# Side-chain swaps in a nanobody against a Pseudonocardiaceae ABM domain-containing protein

Target sequence: MTTTETGVFRVLLEIDIGDTPPSDFFAAWDRMAATAGRAPGILAQSLNAHTRETGRYFVVSEWDTPEDFRAFSAGEAHEELAKALKALGRTVSMTGMRQVRTSPPADPEERP

Starting nanobody (VHH) sequence: EVQLVESGGGLVQAGGSLRLSCVASGIISNLDNMAWYRQPPGNERDWVATIFDEYLWYADSVKGRFTVSRDNAKNTLYLQMNSLEPEDTATYYCWDWVQLIWGQGTLVTVSS

## The site

The target, an ABM domain-containing protein from Pseudonocardiaceae, presents strands flanked by helices. The strands supply Phe9, Val11 and the stretch from Arg90 to Arg98, while the helices supply residues from Pro66 to Lys86. The starting binder meets the strands and the Pro66 end mainly with CDR2, and reaches toward Lys86 with CDR3.

All structures and binding effects here are computed, not measured, and may be mistaken. Numbering runs sequentially along each chain and follows no antibody scheme. Every swap is made in the binder, on the best sequence so far, called the working design.

## CDR loops across the strands and helices

Adding p.Phe52Gln to the binder should make binding much weaker. Phe52 in CDR2 lies against target Phe9, Val11, Phe69, Met94, Thr95 and Gly96, whereas the mutant has no reliable placement. A polar amide is probably a poor substitute for a ring on this largely nonpolar patch.

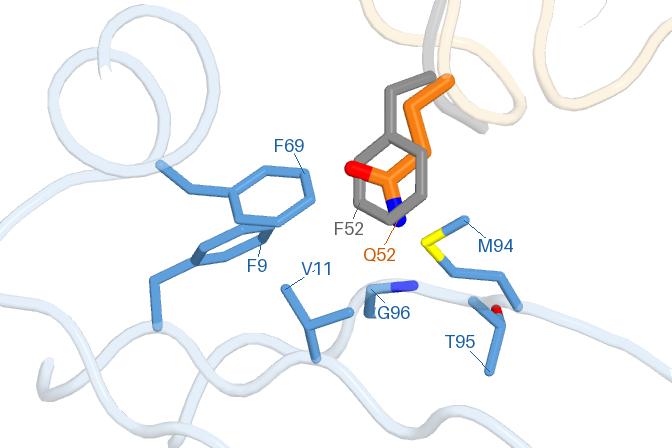
p.Phe52Gln overlaid on the earlier pose near target Phe9, Val11, Phe69 and Met94, with the old side chain gray, the new one orange and target residues blue. Dashes in these pictures mark polar contacts in a single prediction; the discussion ignores those that don't recur across predictions.

The p.Leu100Ala mutant should bind more avidly than the starting design, and it becomes the working design. Alanine keeps leucine's contacts with target Ala82 and Lys86. Elsewhere, binder Trp102 gains packing and a hydrogen bond with target Glu79, while binder Thr50 leaves target Arg70. The smaller residue may let CDR3 settle differently against the helix.

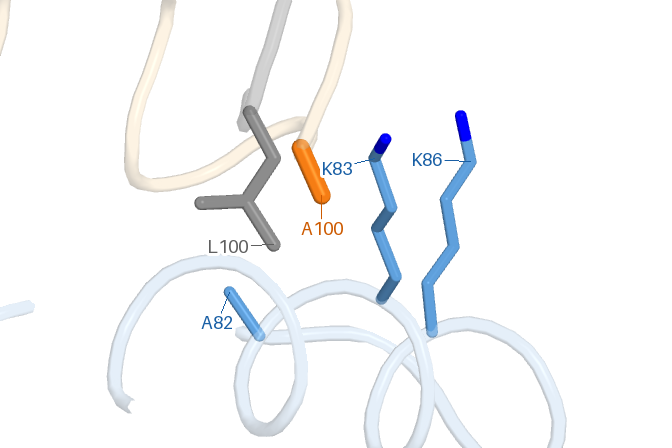
p.Leu100Ala beside target Ala82, Lys83 and Lys86.

The model suggests that p.Trp57Ser + p.Trp97Thr + p.Val98Asn leaves affinity far lower than before. In the working design, Trp57 covers target Pro66, Phe69 and Arg70, Trp97 meets target Ser73, His78 and Met94, and Val98 touches target Thr91. The mutant cannot be placed with confidence. Lost nonpolar surface is a plausible cause, though no single swap can be blamed.

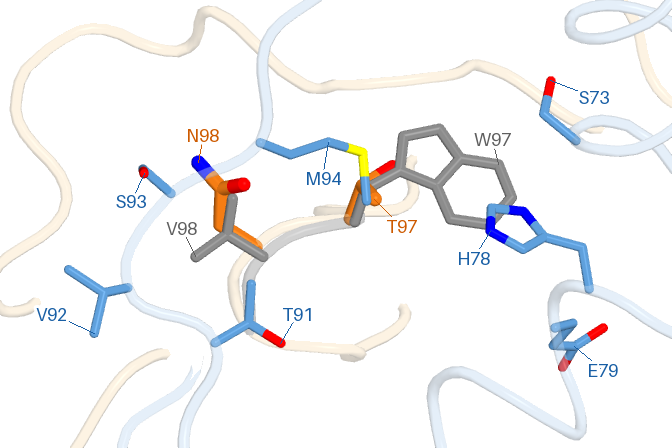
p.Trp97Thr + p.Val98Asn overlaid on the earlier pose near target Ser73, His78, Thr91 and Met94.

For p.Ile28Phe, predicted affinity is essentially unaltered. Neither side chain at this CDR1 position makes lasting contact with the target, so the ring appears to add little. Ile28 stays.

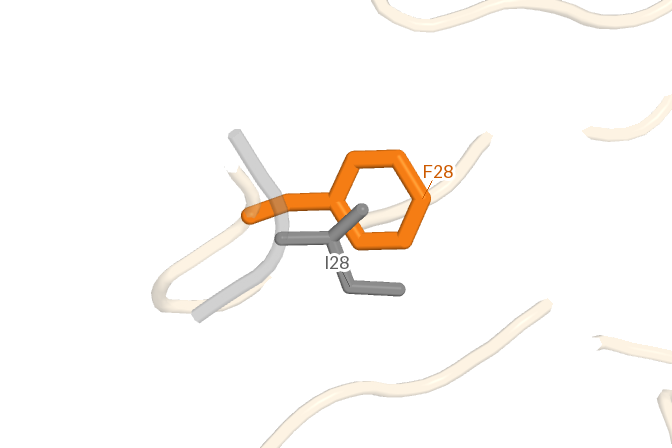
p.Ile28Phe, with no target residue near enough to draw.

## The CDR2 aromatics and nearby CDR3 residues

The combination p.Phe52Tyr + p.Asp53Asn + p.Val98Met is predicted to disfavor binding. Tyr52 gains a hydrogen bond to the target Gly96 backbone but loses target Val11 and Thr95. Asn53 keeps its own bond to that backbone but gives up aspartate's packing and hydrogen bond with Thr95. Met98 adds target Ser93 to Thr91, and binder Ala100 picks up target Lys83. The losses along the strands may outweigh these gains.

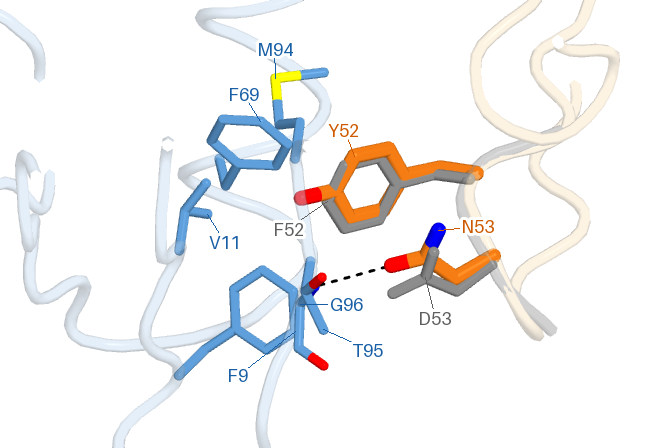
p.Phe52Tyr + p.Asp53Asn near target Val11, Met94, Thr95 and Gly96.

Introducing p.Tyr55Phe + p.Trp97Arg + p.Val98Ala should weaken binding sharply. No dependable pose remains. Tyr55, which rests on target Phe9 and Pro66, loses only its hydroxyl, while arginine brings charge to a position beside target Met94 and alanine shortens the side chain facing target Thr91. Their separate effects are unresolved.

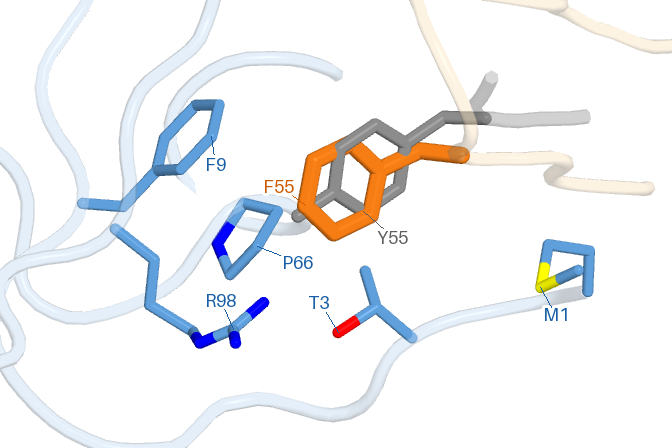
p.Tyr55Phe near target Phe9, Pro66 and Arg98.

The p.Phe52Val mutant should bind far less avidly than the working design. Of the ring's partners, valine reaches only target Met94. Binder Val98 gains target Ser93, but the hydrogen bond from binder Asp53 to target Thr95 disappears, as do CDR3 contacts with target Glu79 and Ala82. Nonpolar character alone seems insufficient here without the ring's breadth.

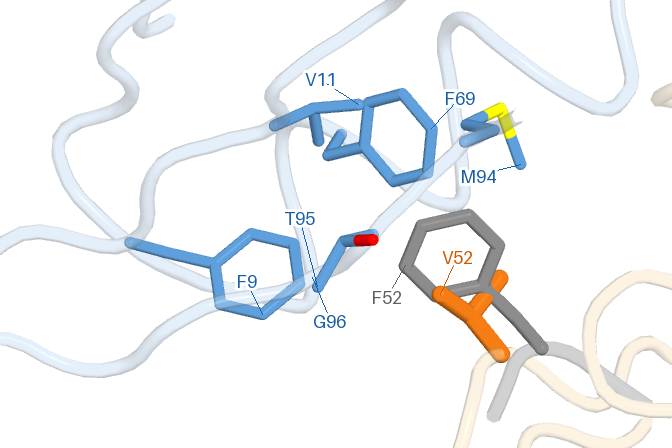
p.Phe52Val facing target Phe9, Val11, Phe69 and Met94.

According to the model, p.Trp57Leu + p.Trp95Phe + p.Ile101Trp leaves affinity much lower, with no trustworthy pose. The swaps shrink both the side chain over target Pro66, Phe69 and Arg70 and the one against target Glu79. They also add bulk where Ile101 only grazes target Lys86. Any of these could disturb the fit.

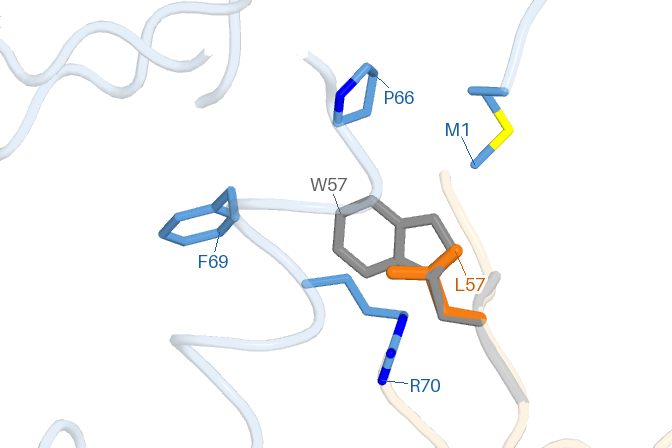
p.Trp57Leu overlaid on the earlier pose near target Pro66, Phe69 and Arg70.

For p.Tyr55Met + p.Trp57Tyr + p.Ala100Pro, predicted affinity is severely compromised, and the binder's placement is uncertain. Both CDR2 rings around target Pro66 change at once, while proline restricts the CDR3 backbone beside target Ala82 and Lys86. Either disturbance could account for the result.

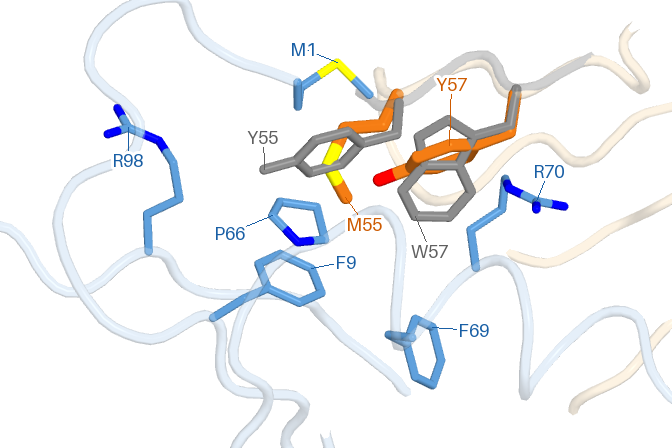
p.Tyr55Met + p.Trp57Tyr overlaid on the earlier pose near target Phe9, Pro66, Phe69 and Arg70.

## CDR3 along the helical face

On its own, p.Trp95Phe is predicted to disfavor binding. Tryptophan lies against target Glu79, but phenylalanine makes no persistent contact, and binder Ala100 loses its packing on target Lys86. The larger indole probably supplies needed reach. The loss is milder than in the earlier triple swap that included this change.

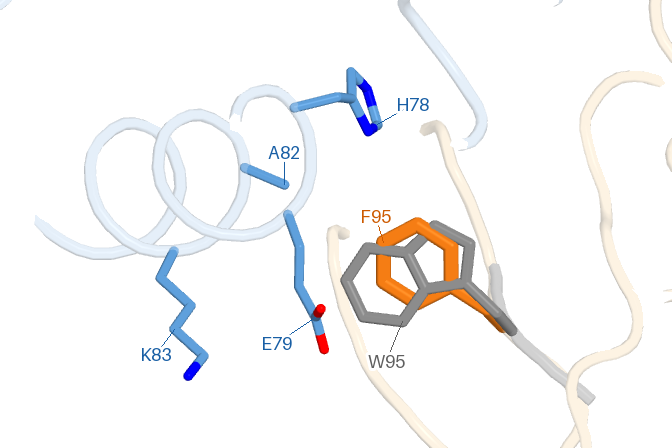
p.Trp95Phe near target His78, Glu79, Ala82 and Lys83.

Adding p.Ala100Val should make little difference to binding. Valine keeps target Ala82 and Lys86, and adds packing with target Lys83 and a backbone hydrogen bond to Lys86. Meanwhile, binder Trp95 loses target Glu79 and binder Trp97 loses target Met94. These changes may cancel, and Ala100 stays.

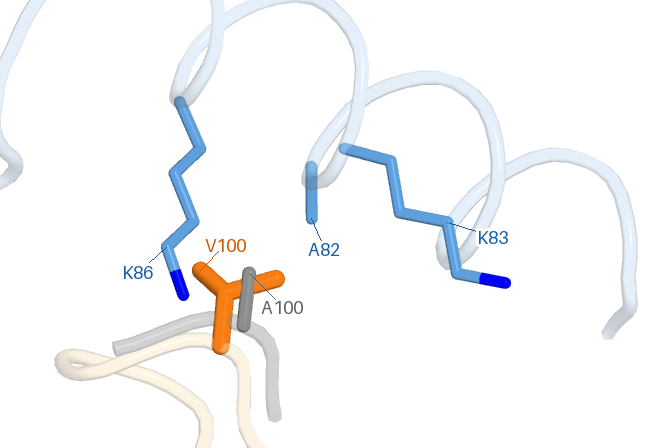
p.Ala100Val beside target Ala82, Lys83 and Lys86.

The p.Trp97Met mutant should bind more avidly than the working design, and it is carried forward. Methionine gives up target Ser73 and His78, keeps target Met94 and gains target Phe69. A flexible, unbranched side chain may fit this nonpolar pair better than a rigid indole does.

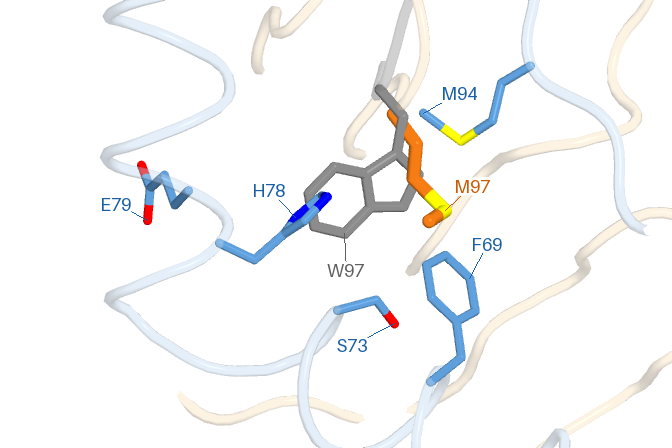
p.Trp97Met among target Phe69, Ser73, His78 and Met94.

## CDR2 and CDR1 beside the strands

The model suggests that p.Phe52Gly leaves affinity far lower than before. Glycine removes the whole side chain spanning target Phe9, Val11, Phe69 and Met94 through Gly96, and no convincing pose survives. With the glutamine and valine results, this points to the ring as a central anchor.

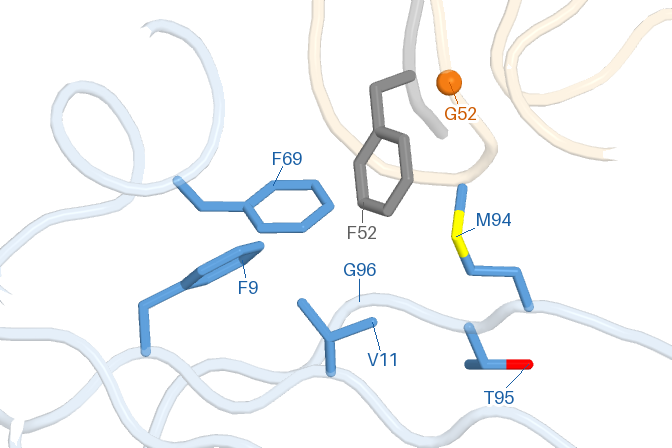
p.Phe52Gly near target Phe9, Val11, Phe69 and Met94.

For p.Ile28Phe, now on the Met97 background, predicted affinity is again about the same. This time the ring reaches target Arg90, which isoleucine does not. Aromatic rings can pair well with arginine, but this contact brings no clear gain and the swap is not kept.

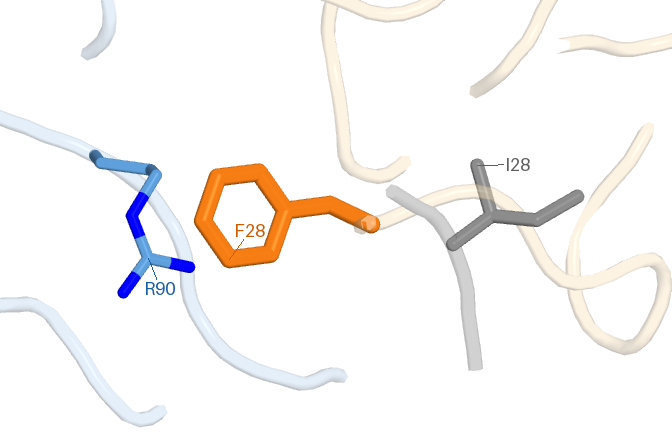
p.Ile28Phe beside target Arg90.

In CDR1, p.Asn33Gln is predicted to have a neutral influence on binding. Both amides form a hydrogen bond to the target Met94 backbone, and the longer glutamine also leans against that residue. Either length seems to serve, and Asn33 stays.

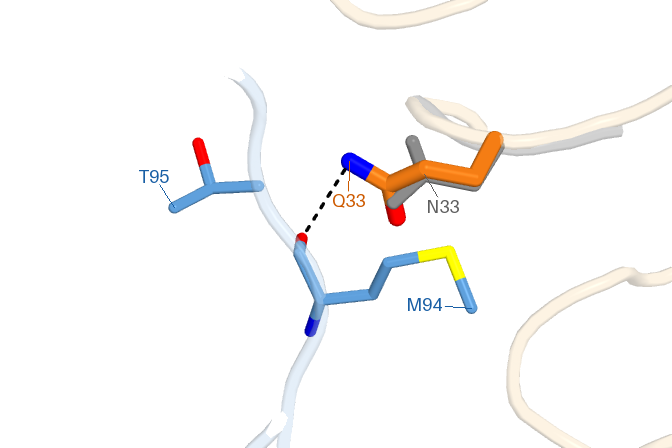
p.Asn33Gln beside target Met94 and Thr95.

## The loops around target Lys86 and Arg90

Adding p.Met97Leu + p.Gln99Asn + p.Ala100Lys should make binding much weaker. Leu97 loses target Phe69 and only brushes target Met94. Asn99 keeps the backbone hydrogen bond to target Lys86, and Lys100 forms another while still touching Ala82 and Lys86. Binder Trp57 gains bonding and packing with target Glu67, and binder Val98 a backbone bond to target Thr91, but binder Trp95 leaves target Glu79. Poorer packing at 97 and added positive charge near the target's lysines are both possible causes.

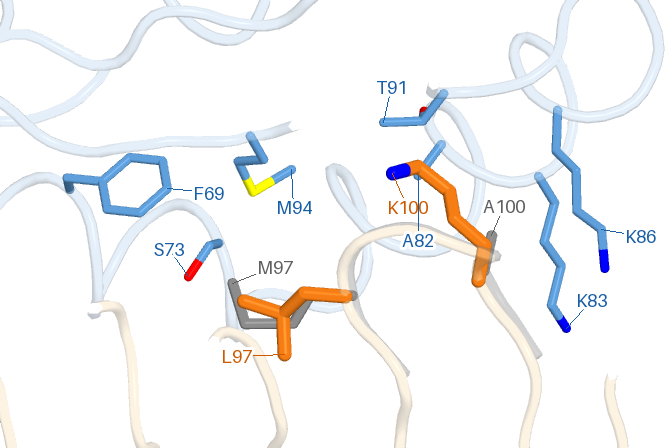
p.Met97Leu + p.Ala100Lys near target Phe69, Ala82, Lys83, Lys86 and Met94.

The p.Gln99Asn mutant should bind about as avidly as the working design, which is retained. The hydrogen bond to target Lys86 comes from the binder backbone and survives the shorter side chain. This swap alone is therefore unlikely to explain the preceding loss.

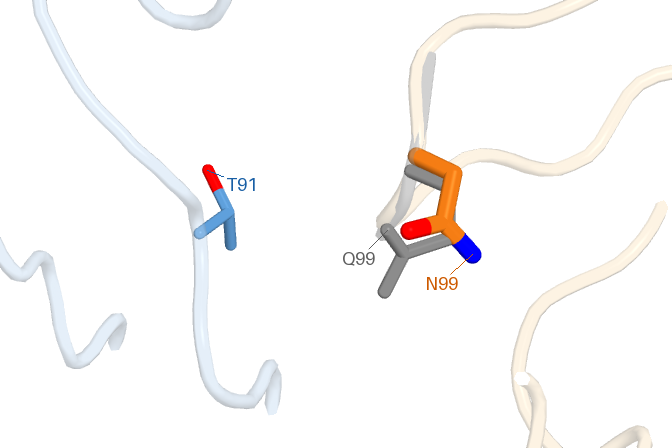
p.Gln99Asn near target Thr91.

The model suggests that p.Ile28Phe + p.Ser29Ala + p.Gln99Asn leaves affinity higher than before, and all three enter the working design. Phe28 gains target Arg90, Asn99 preserves the bond to target Lys86, and neither serine nor alanine at 29 steadily touches the target. The swaps at 28 and 99 are each neutral alone, and the one at 29 is never isolated. The contacts do not explain the combined gain.

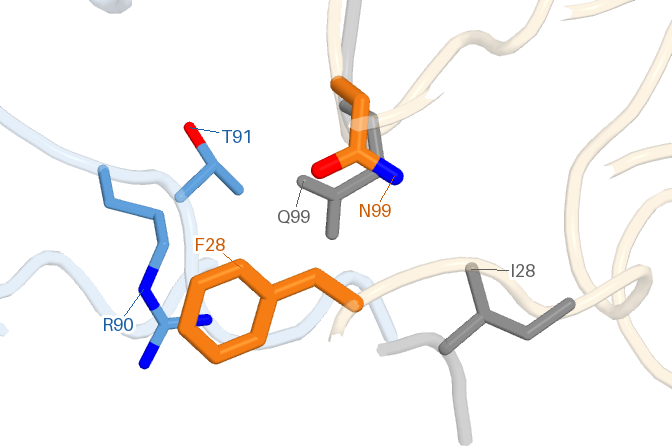
p.Ile28Phe + p.Gln99Asn near target Arg90 and Thr91.

For p.Ala100Glu, predicted affinity is strongly compromised. Glutamate keeps its packing and backbone bond with target Lys86 but loses target Ala82 and Lys83. Binder Thr50 regains target Arg70, yet framework Tyr37 and Trp47 both leave target Ala74, and binder Trp95 leaves target Glu79. Despite the nearby lysines, a longer, charged side chain appears to unsettle the helical face.

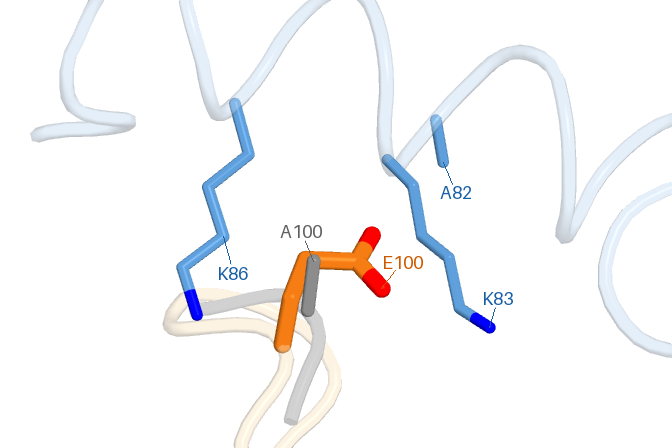
p.Ala100Glu beside target Ala82, Lys83 and Lys86.

## The interface as a whole

The best design carries p.Ile28Phe + p.Ser29Ala + p.Trp97Met + p.Gln99Asn + p.Leu100Ala. It is predicted to bind far better than the starting nanobody, with a confidently modelled interface.

Final nanobody sequence: EVQLVESGGGLVQAGGSLRLSCVASGIFANLDNMAWYRQPPGNERDWVATIFDEYLWYADSVKGRFTVSRDNAKNTLYLQMNSLEPEDTATYYCWDMVNAIWGQGTLVTVSS

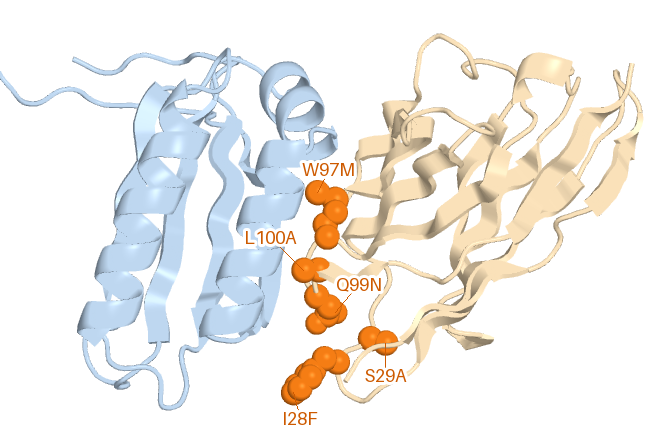
The final complex, with the target pale blue, the binder pale orange and side chains that differ from the start as orange spheres.

The predictions favor phenylalanine at binder position 52, spread over target Phe9, Val11, Phe69 and Met94, with Asp53 bonded to the target Gly96 backbone. Binder Tyr55 and Trp57 enclose target Pro66, although their individual importance is untested because they change only alongside other swaps.

In CDR3, the predictions favor tryptophan at 95 against target Glu79, flexible methionine at 97 against target Phe69 and Met94, and a compact nonpolar residue, alanine or valine, at 100 beside target Ala82 and Lys86. Framework Tyr37, Trp47 and Trp102 complete the helical contacts. Either amide is tolerated at binder positions 33 and 99, while Phe28 is favored only together with Ala29 and Asn99.

The changes to avoid, on these predictions, are removing the ring at 52, shrinking Trp95, placing a long or charged side chain at 100, and replacing several interface aromatics at once.